# Tuning a nanobody against a minor capsid protein

The target, a minor capsid protein or one domain of it: MNILDIFGDHTITAWQTVQTAYGPKKGPERLIQGCMVVEENKLVRDSNGAEIVSTAQAAIPPEAKQDLEPGTMVRLPSGRETTVISVESVEPLSLPLPSFVRLNLA

The starting nanobody: QVQLVESGGGLVQAGDSLRLSCAASGRTSRISTYAWFRQAPGKEREFVAAILVRSGNTYYADSVRGRFTISKDNAKNTVNLRMNSLKSEDTAIYYCAAGGVTISVDGNDANDYAYWGQGTQVTVSS

The predicted pose of the binder on its target:
Amino acid sequence: MNILDIFGDHTITAWQTVQTAYGPKKGPERLIQGCMVVEENKLVRDSNGAEIVSTAQAAIPPEAKQDLEPGTMVRLPSGRETTVISVESVEPLSLPLPSFVRLNLA
Amino acid sequence: QVQLVESGGGLVQAGDSLRLSCAASGRTSRISTYAWFRQAPGKEREFVAAILVRSGNTYYADSVRGRFTISKDNAKNTVNLRMNSLKSEDTAIYYCAAGGVTISVDGNDANDYAYWGQGTQVTVSS
């Protein structure tokens, strides 16, 4: 079975930048399982409303949203490191389909 | 909503092997990580091993790496800990734990686990 055909089989790594008396510092890394990552370009809006090109998008479990705020650093399954531009909650209308969260990554 | 029940503990001698099992029941579809922790009398609970359900990746505390093996039997919905070359310092109550999709990198933060079993005693005599 192709891993890309299995929804939610990707794992991403995320961390925040922590401000210290000696400048910004990498915070602890967190693993987030159950993601689906697609690396392709898409025009999106950042947290300030400015248009920017997103080079990857990820569907993530809704319970992980609090760990993936805009500005969060992310390492993709490919090994590429990027940042969260924006976070969208996706609610399928009038169908018994699961909700999910979409990240737009830089 | 998730129940975890450990079994397989007991009294063994140093050098022996022992196999712990953790039976998971209830709404396990949201469980993405299983782990074993242990707590010796008078000490804080410490991480032993973790397994990620989807990838099968495993993580071990340095004190047990090479001696202990965590595995999951998806058909039986059980998580096993095979403990070889047991030492007196392995004496503890062993707890099975279950958590969701976000964990520390090695799975070693007990605060990431929402569900816990009652524990099973392992005693290693010299």
């Amino acid at each position: 079975m192709n891993i890309l055909d299995i929804f939610g089989d990707h794992t991403i790594t995320a961390w925040q930048t922590v401000q210290t008396a000696y400048g910004p510092k990498k915070g602890p890394e967190r693993l987030i399982q159950g993601c689906m990552v697609v690396e392709e370009n898409k025009l999106v809006r950042d947290s300030n409303g400015a248009e920017i090109v997103s080079t990857a998008q990820a569907a993530i479990p809704p319970e992980a949203k609090q760990d993936l705020e805009p500005g969060t650093m992310v390492r993709l399954p490919s090994g590429r490191e990027t940042t969260v531009i924006s976070v969208e909650s996706v609610e399928p209308l009038s169908l018994p389909l699961p909700s999910f969260v979409r990240l737009n990554l830089a | 909503q998730v129940q975890l029940v450990e079994s397989g503990g007991g009294l063994v001698q140093a050098g022996d092997s022992l196999r712990l099992s953790c039976a998971a029941s209830g709404r396990t579809s949201r469980i993405s990580t299983y782990a074993w922790f242990r707590q010796a009398p008078g000490k804080e609970r410490e991480f032993v091993a973790a397994i990620l359900v989807r990838s099968g990746n495993t993580y071990y505390a340095d004190s047990v790496r090479g001696r202990f093996t965590i595995s999951k039997d998806n058909a039986k919905n059980t998580v096993n800990l095979r403990m070889n070359s047991l030492k007196s310092e392995d004496t503890a109550i062993y707890y099975c734990a279950a958590g969701g999709v976000t964990i520390s990198v090695d799975g070693n933060d007990a605060n990431d686990y929402a569900y816990w079993g009652q524990g099973t005693q392992v005693t290693v005599s010299s």

The site centres on a target strand running from Arg30 to Gly34. Beside it lie the target's Glu29, its N-terminal stretch including Asp5, Gly8 and Asp9, and a region holding Pro61, Glu63 and Asp67. The nanobody's CDR3 pairs with the strand backbone to backbone, while CDR1 and CDR2 add side-chain contacts.

Every structure and effect described here comes from computation, not experiment. Each step is compared with the parent sequence, the best design up to that point. Numbering is sequential along each chain, not an antibody scheme, and residues are the binder's unless marked as the target's.

## Along the target strand

The first step combines p.Leu52Phe and p.Ile103Val. Leu52 in CDR2 rests against target Gln33, and Ile103 in CDR3 shares a backbone hydrogen bond with target Leu31. Swap in both and the nanobody ends up a weaker predicted binder. Phe52 touches target Leu31 as well as Gln33, and Val103 keeps the backbone bond, so the contacts do not explain the decline.

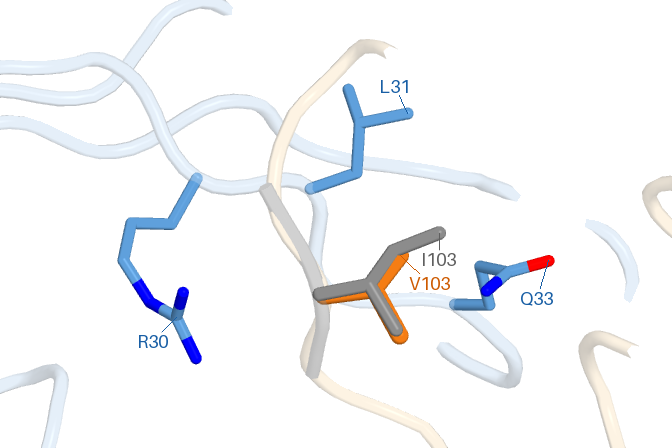
p.Ile103Val near target Arg30, Leu31 and Gln33, with the old side chain gray, the new one orange and target residues blue. Throughout, dashed lines are the polar contacts of just the one model drawn; the discussion ignores those that don't recur across predictions.

Next, p.Ile103Val accompanies p.Val101Pro. Val101 bonds to the backbone of target Gln33 and nestles against target Gln33, Pro61 and Glu63. Computed for the pair: weaker binding. Both backbone bonds survive and Val103 leans on target Leu31, but Pro101 loses the packing against target Gln33, and Thr102 that against target Asp67. Proline's rigidity may disturb this stretch, though neither mutation is isolated.

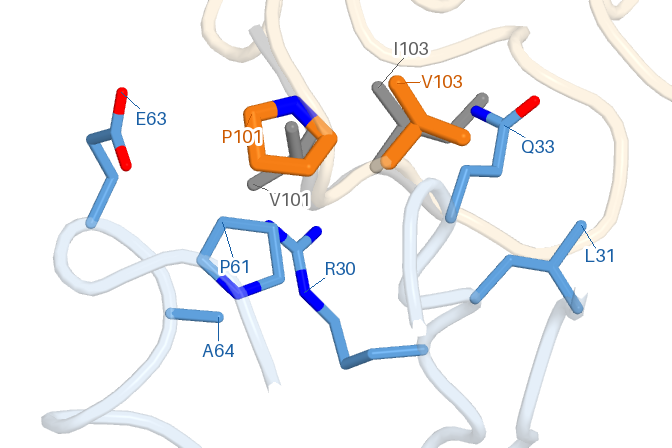
p.Val101Pro and p.Ile103Val near target Leu31, Gln33, Pro61 and Glu63.

p.Ile103Thr changes the residue paired with target Leu31 on its own. This form is predicted to grip the target far less tightly, and no reliable complex emerges. Threonine is branched like isoleucine but carries a hydroxyl, which may be ill suited to lying beside a leucine.

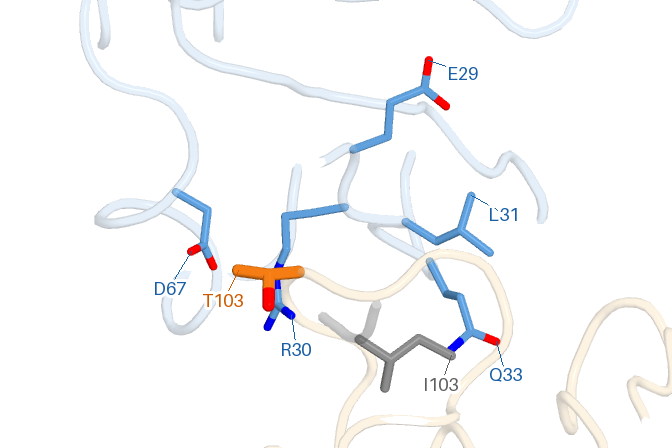
p.Ile103Thr, laid onto the parent's pose, near target Arg30, Leu31 and Gln33.

Further along CDR3, Val105 lies against target Glu29. p.Val105Pro is expected to weaken binding greatly. The model cannot place this variant with confidence, leaving no contacts from which to read a cause.

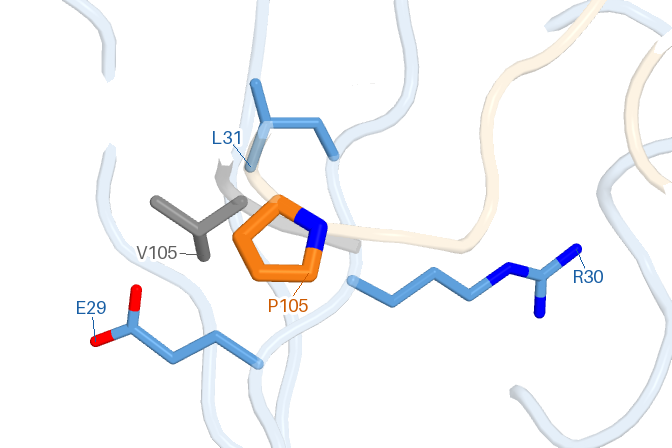
p.Val105Pro near target Glu29, Arg30 and Leu31.

## The flanking loops and charged contacts

The next step joins p.Ser32Tyr to p.Ile103Val. Ser32 in CDR1 only grazes target Gln33, while Ile103 pairs with target Leu31. Predicted binding, given both, rises. Tyr32 covers target Gln33 and Gly34 and hydrogen-bonds to Gln33 through its own backbone. Val103 keeps its pairing, and Arg54 gains a salt bridge with target Asp5. The ring plausibly fills space over the glycine, although this step cannot divide the credit. Both mutations enter the parent sequence.

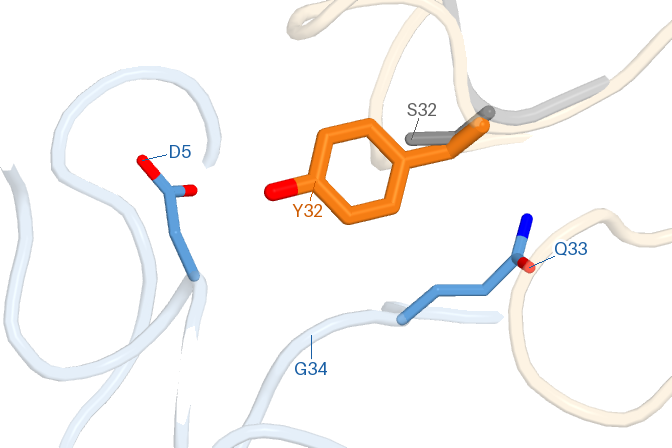
p.Ser32Tyr near target Asp5, Gln33 and Gly34.

Asp112 in CDR3 forms a salt bridge with target Arg30, and p.Asp112Glu lengthens it by one methylene. Swap it in and the nanobody ends up a much weaker predicted binder. Glu112 still makes the bridge, but Arg54 loses its own with target Asp5. The extra length may alter how the binder sits; keeping the charge is apparently not enough.

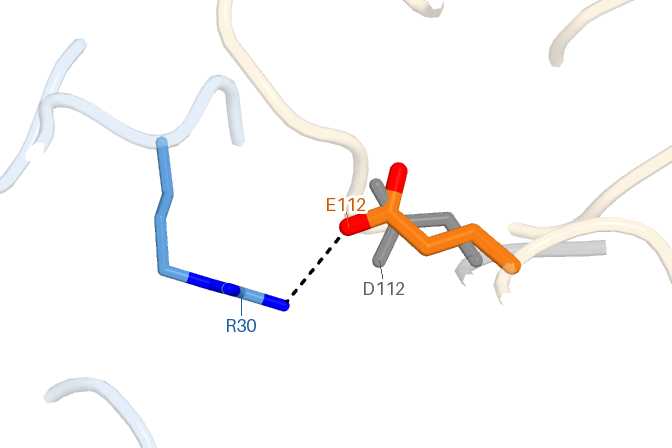
p.Asp112Glu beside target Arg30.

p.Arg54Thr and p.Val103Asp come together. Arg54 in CDR2 hydrogen-bonds to the backbone of target Leu4 and Gly8, and both touches and bridges to target Asp5. Val103 pairs with target Leu31. Computed for this combination: far weaker binding, with no dependable pose. Threonine lacks arginine's reach and charge, and aspartate puts a charge beside a leucine, so either could be responsible.

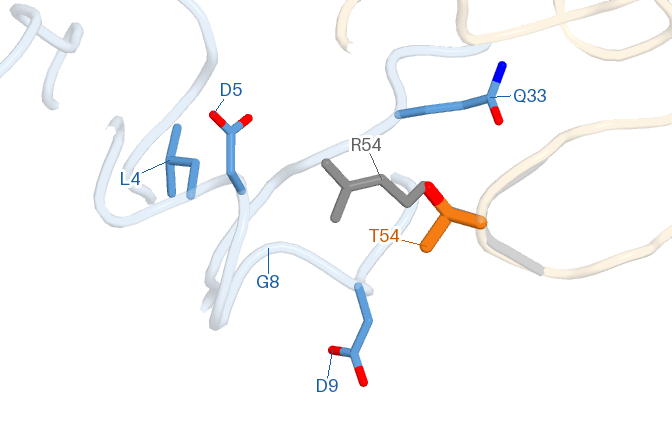
p.Arg54Thr, laid onto the parent's pose, near target Leu4, Asp5, Gly8 and Asp9.

p.Leu52Phe now returns alone, with Leu52 still against target Gln33. This form is predicted to grip the target more tightly. Phe52 spans target Leu31 and Gln33, Val103 settles against Leu31, and the backbone of Gly100 bonds to Gln33. Tyr32 gives up its backbone bond, and Arg54 its salt bridge. The ring probably improves nonpolar packing, but in a context-dependent way: this design differs from the first step's weaker variant only by Tyr32. Phe52 is carried forward.

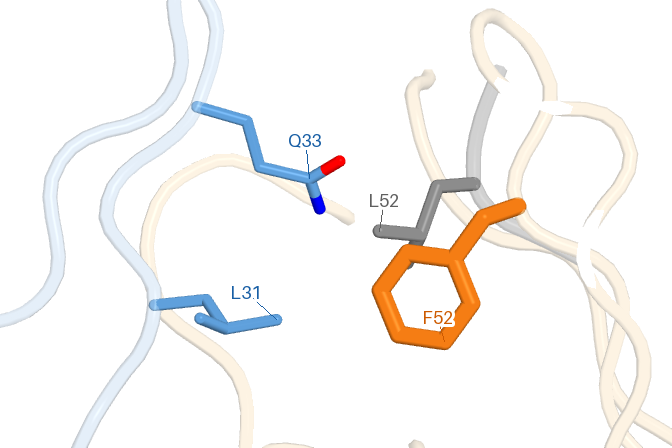
p.Leu52Phe beside target Leu31 and Gln33.

## Around target Arg30 and Glu63

One step combines p.Ser104Asp with p.Asp112Lys. Ser104 brushes target Arg30 and Leu31, and Asp112 bridges to that arginine. Together the mutations are expected to weaken binding. Asp104 only skims target Glu29, Arg30 and Leu31, while Lys112 finds no lasting partner. Losing the bridge is a plausible cause, though it is unclear why this costs less than Glu112 did.

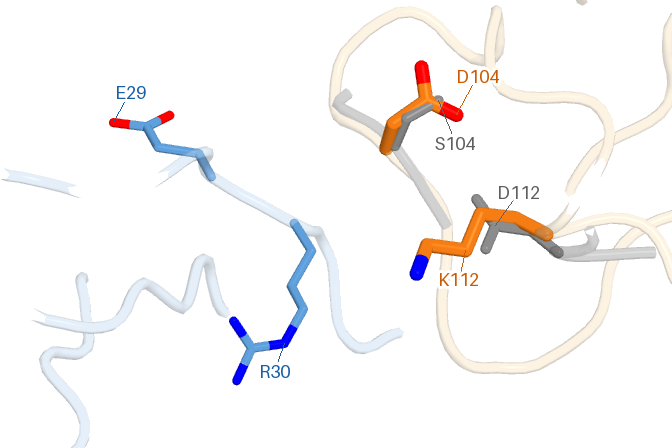
p.Ser104Asp and p.Asp112Lys near target Glu29 and Arg30.

p.Ser104Phe puts a ring in place of that lightly touching serine. Predicted binding, given this mutation, drops sharply. Phe104 does lie against target Pro28 and Arg30, so added contact is no guarantee of improvement. Its bulk may hinder the neighbouring strand pairing.

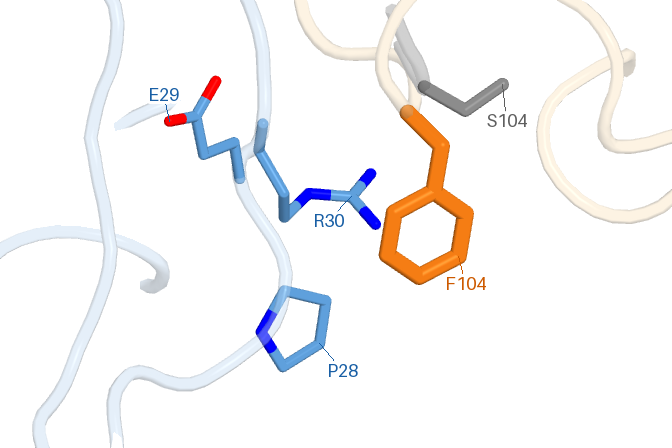
p.Ser104Phe near target Pro28, Glu29 and Arg30.

p.Tyr32Arg and p.Ser104Glu replace the ring over target Gln33 and Gly34 and the serine near target Arg30. Swap in both and the nanobody ends up a far weaker predicted binder. Arg32 touches target Gln33 and bonds to the backbone of target Leu4 and Gly8. Glu104 bridges to target Arg30, and Arg54 bonds to the backbone of target Asp5. These exposed polar contacts may not repay uncovering target Gly34, but either mutation could be at fault.

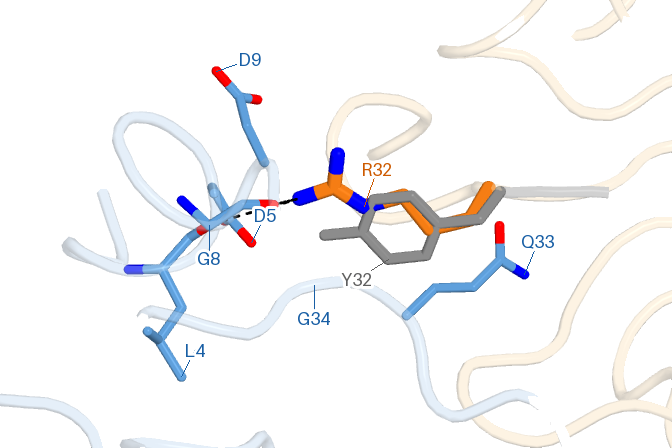
p.Tyr32Arg near target Leu4, Gly8, Gln33 and Gly34.

Next come p.Arg30Trp and p.Val101Leu. The binder's own Arg30, in CDR1, bridges to target Asp5 and Glu63, while Val101 pairs with target Gln33 and touches target Pro61. Computed for the two: much weaker binding. Trp30 makes no stable contact, and Leu101 keeps the valine's contacts and adds target Glu63. The binder shifts, parting Thr102 from target Asp67. Removing a positive charge from between acidic residues is a likely contributor.

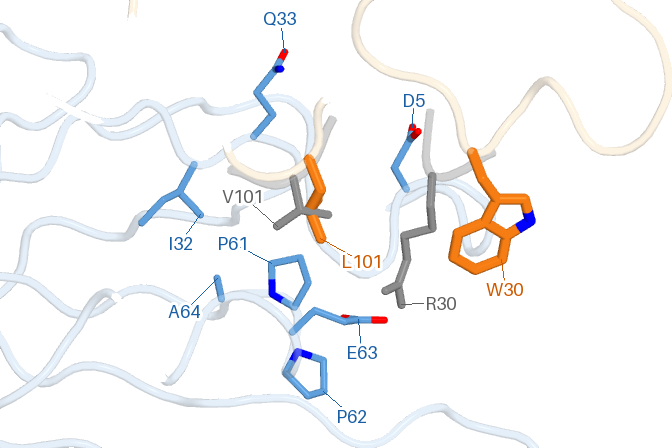
p.Val101Leu and p.Arg30Trp near target Asp5, Gln33, Pro61 and Glu63.

p.Val105Pro is then tried with p.Ala110Glu. Val105 now touches target Glu29 and Leu31, whereas Ala110 has no regular partner. This form is predicted to grip the target more tightly. Pro105 touches only target Glu29, and Glu110 makes no persistent contact, so the contacts do not account for the gain. Proline fared badly in the starting sequence, which suggests that Glu110 or the intervening mutations change its effect. Both mutations join the parent sequence.

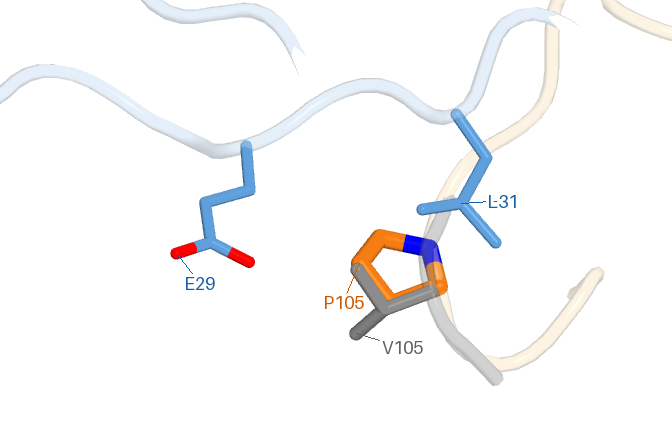
p.Val105Pro near target Glu29 and Leu31.

p.Val101Lys and p.Asp112Ala alter the valine at target Gln33 and Pro61 and the aspartate bridging to target Arg30. They are expected to weaken binding greatly. Lys101 keeps the valine's contacts and bridges to target Glu63, but the binder's Arg30 loses its links to target Glu63 and Asn2. Ala112 holds nothing, and Thr102 comes away from target Arg30. The lysine may merely take over an existing partner while the alanine gives one up.

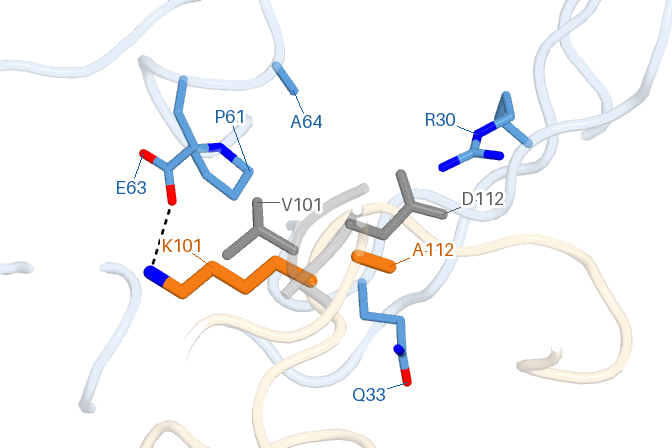
p.Val101Lys and p.Asp112Ala near target Arg30, Gln33, Pro61 and Glu63.

## Around target Gln33

p.Val101Ile adds one carbon to the residue meeting target Gln33 and Pro61. Predicted binding, given this mutation, stays about level. Ile101 also reaches target Glu63, while the binder's Arg30 lets go of target Asn2 and Arg54 leaves target Asp9. Gains and losses seem to cancel, and the parent sequence keeps valine.

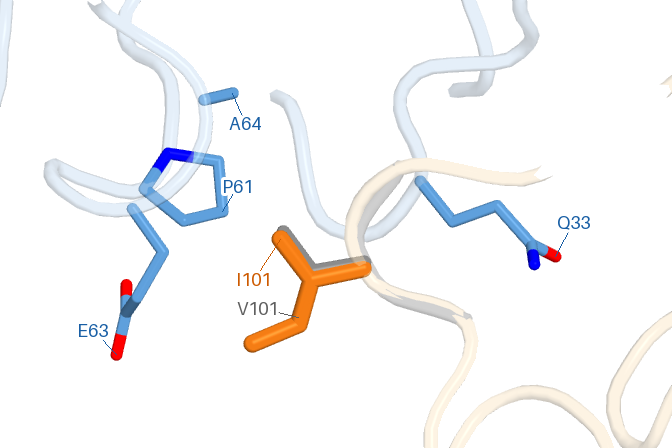
p.Val101Ile near target Gln33, Pro61 and Glu63.

p.Tyr32Ser comes with p.Thr102Tyr. Tyr32 covers target Gln33 and Gly34, and Thr102 lies against target Arg30 and Asp67, hydrogen-bonding to the latter. Swap in both and the nanobody ends up a much weaker predicted binder. Tyr102 keeps those contacts and adds target Ile32 and Ala64, but Ser32 leaves target Gly34 bare. Phe52 and Gly100 lose target Gln33, although Val101 moves against it, and the binder's Arg30 loses target Asn2. Both the missing ring and the new one could unsettle the fit.

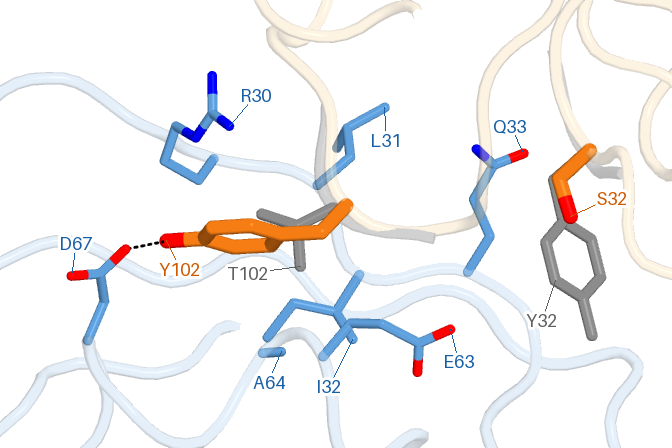
p.Thr102Tyr and p.Tyr32Ser near target Arg30, Ile32, Gln33, Ala64 and Asp67.

p.Tyr32Trp enlarges the ring over target Gln33 and Gly34. Computed for this mutation: weaker binding. Trp32 covers the same residues, but Gly100 loses its bond to target Gln33, the binder's Arg30 its bond to target Asn2, and Arg54 its contact with target Asp9. The larger ring probably nudges its neighbours out of place.

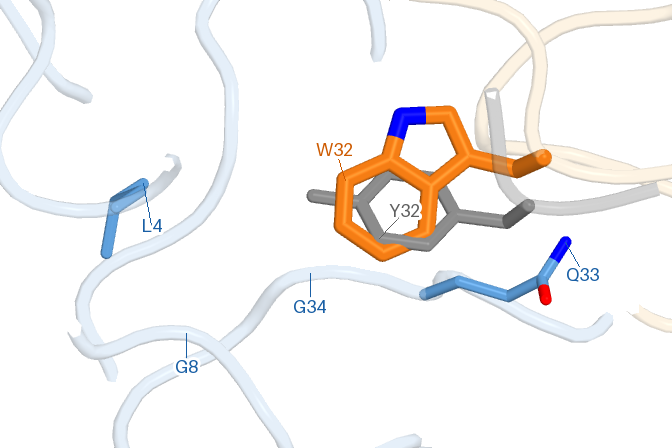
p.Tyr32Trp near target Leu4, Gly8, Gln33 and Gly34.

p.Tyr32Ser and p.Asp112Gln change the ring over target Gly34 and the partner of target Arg30. This form is predicted to grip the target far less tightly, and its placement is uncertain. Serine offers little surface and glutamine no charge, so the binder plausibly loses support at both ends of the strand.

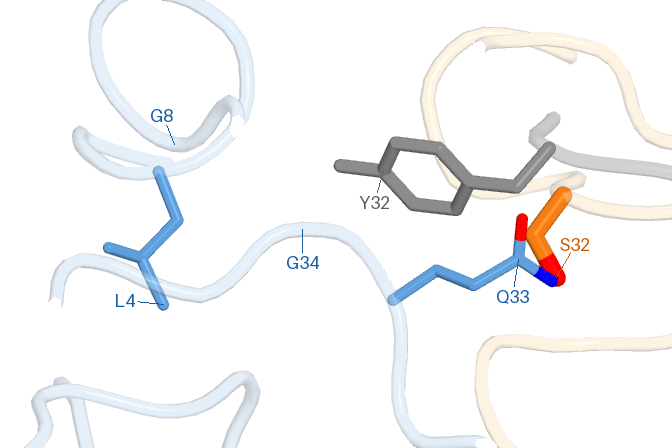
p.Tyr32Ser near target Leu4, Gly8, Gln33 and Gly34.

In p.Gly100Ile with p.Ser104Ala, the residues replaced are a glycine whose backbone bonds to target Gln33 and a serine grazing target Arg30 and Leu31. The pair is expected to weaken binding greatly, and no trustworthy pose results. Isoleucine may not fit the space or backbone shape that glycine allows, though the alanine's share is unknown.

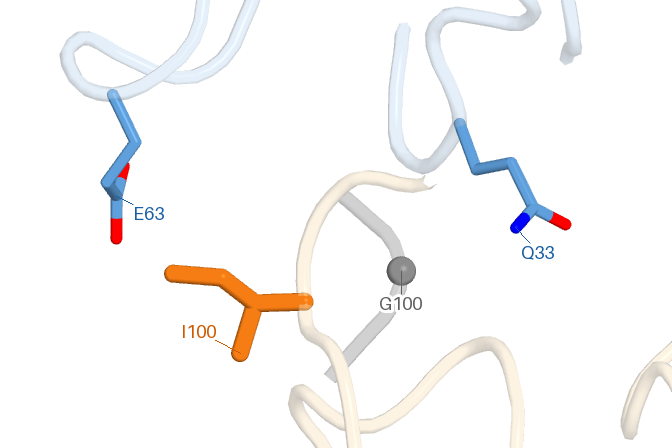
p.Gly100Ile, laid onto the parent's pose, near target Gln33 and Glu63.

## What the target wants

The best design carries p.Ser32Tyr, p.Leu52Phe, p.Ile103Val, p.Val105Pro and p.Ala110Glu. It is predicted to bind far better than the starting nanobody, with a confidently modelled interface.

Its sequence: QVQLVESGGGLVQAGDSLRLSCAASGRTSRIYTYAWFRQAPGKEREFVAAIFVRSGNTYYADSVRGRFTISKDNAKNTVNLRMNSLKSEDTAIYYCAAGGVTVSPDGNDENDYAYWGQGTQVTVSS

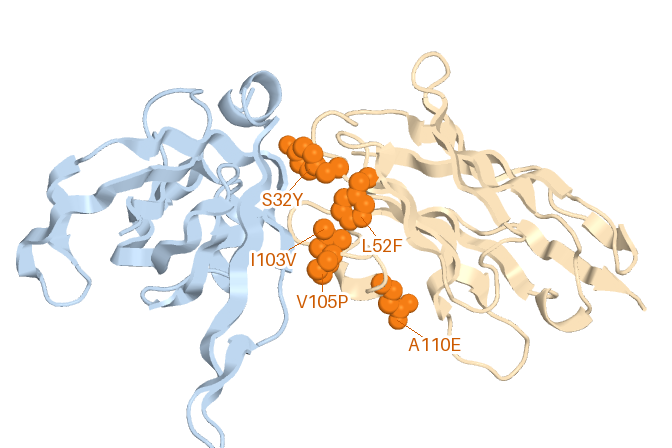
The final complex, with the target pale blue, the binder pale orange and side chains that differ from the start as orange spheres.

The predictions favor a CDR3 that pairs with target Leu31 and Gln33 through branched nonpolar residues: valine or isoleucine at 101, and valine at 103. Around them, the best design keeps Gly100, Ser104 and Thr102, which bonds to target Asp67. Tyr32 covers target Gln33 and Gly34, Thr33 bonds to Gln33, and Phe52 lies over target Leu31 and Gln33. Phe52 helps in the presence of Tyr32, and Pro105 is favored only in the later background alongside Glu110.

At the edges, the predictions favor complementary charges: the binder's Arg30 toward target Asp5 and Glu63, Arg54 by target Asp9, and specifically aspartate at 112 against target Arg30. They argue against polar residues at 103, a large ring at 104, tryptophan at 32 and glutamate at 112. Combinations that remove Tyr32, Gly100 or either arginine also fare poorly, and new contacts count for little when they unsettle existing ones.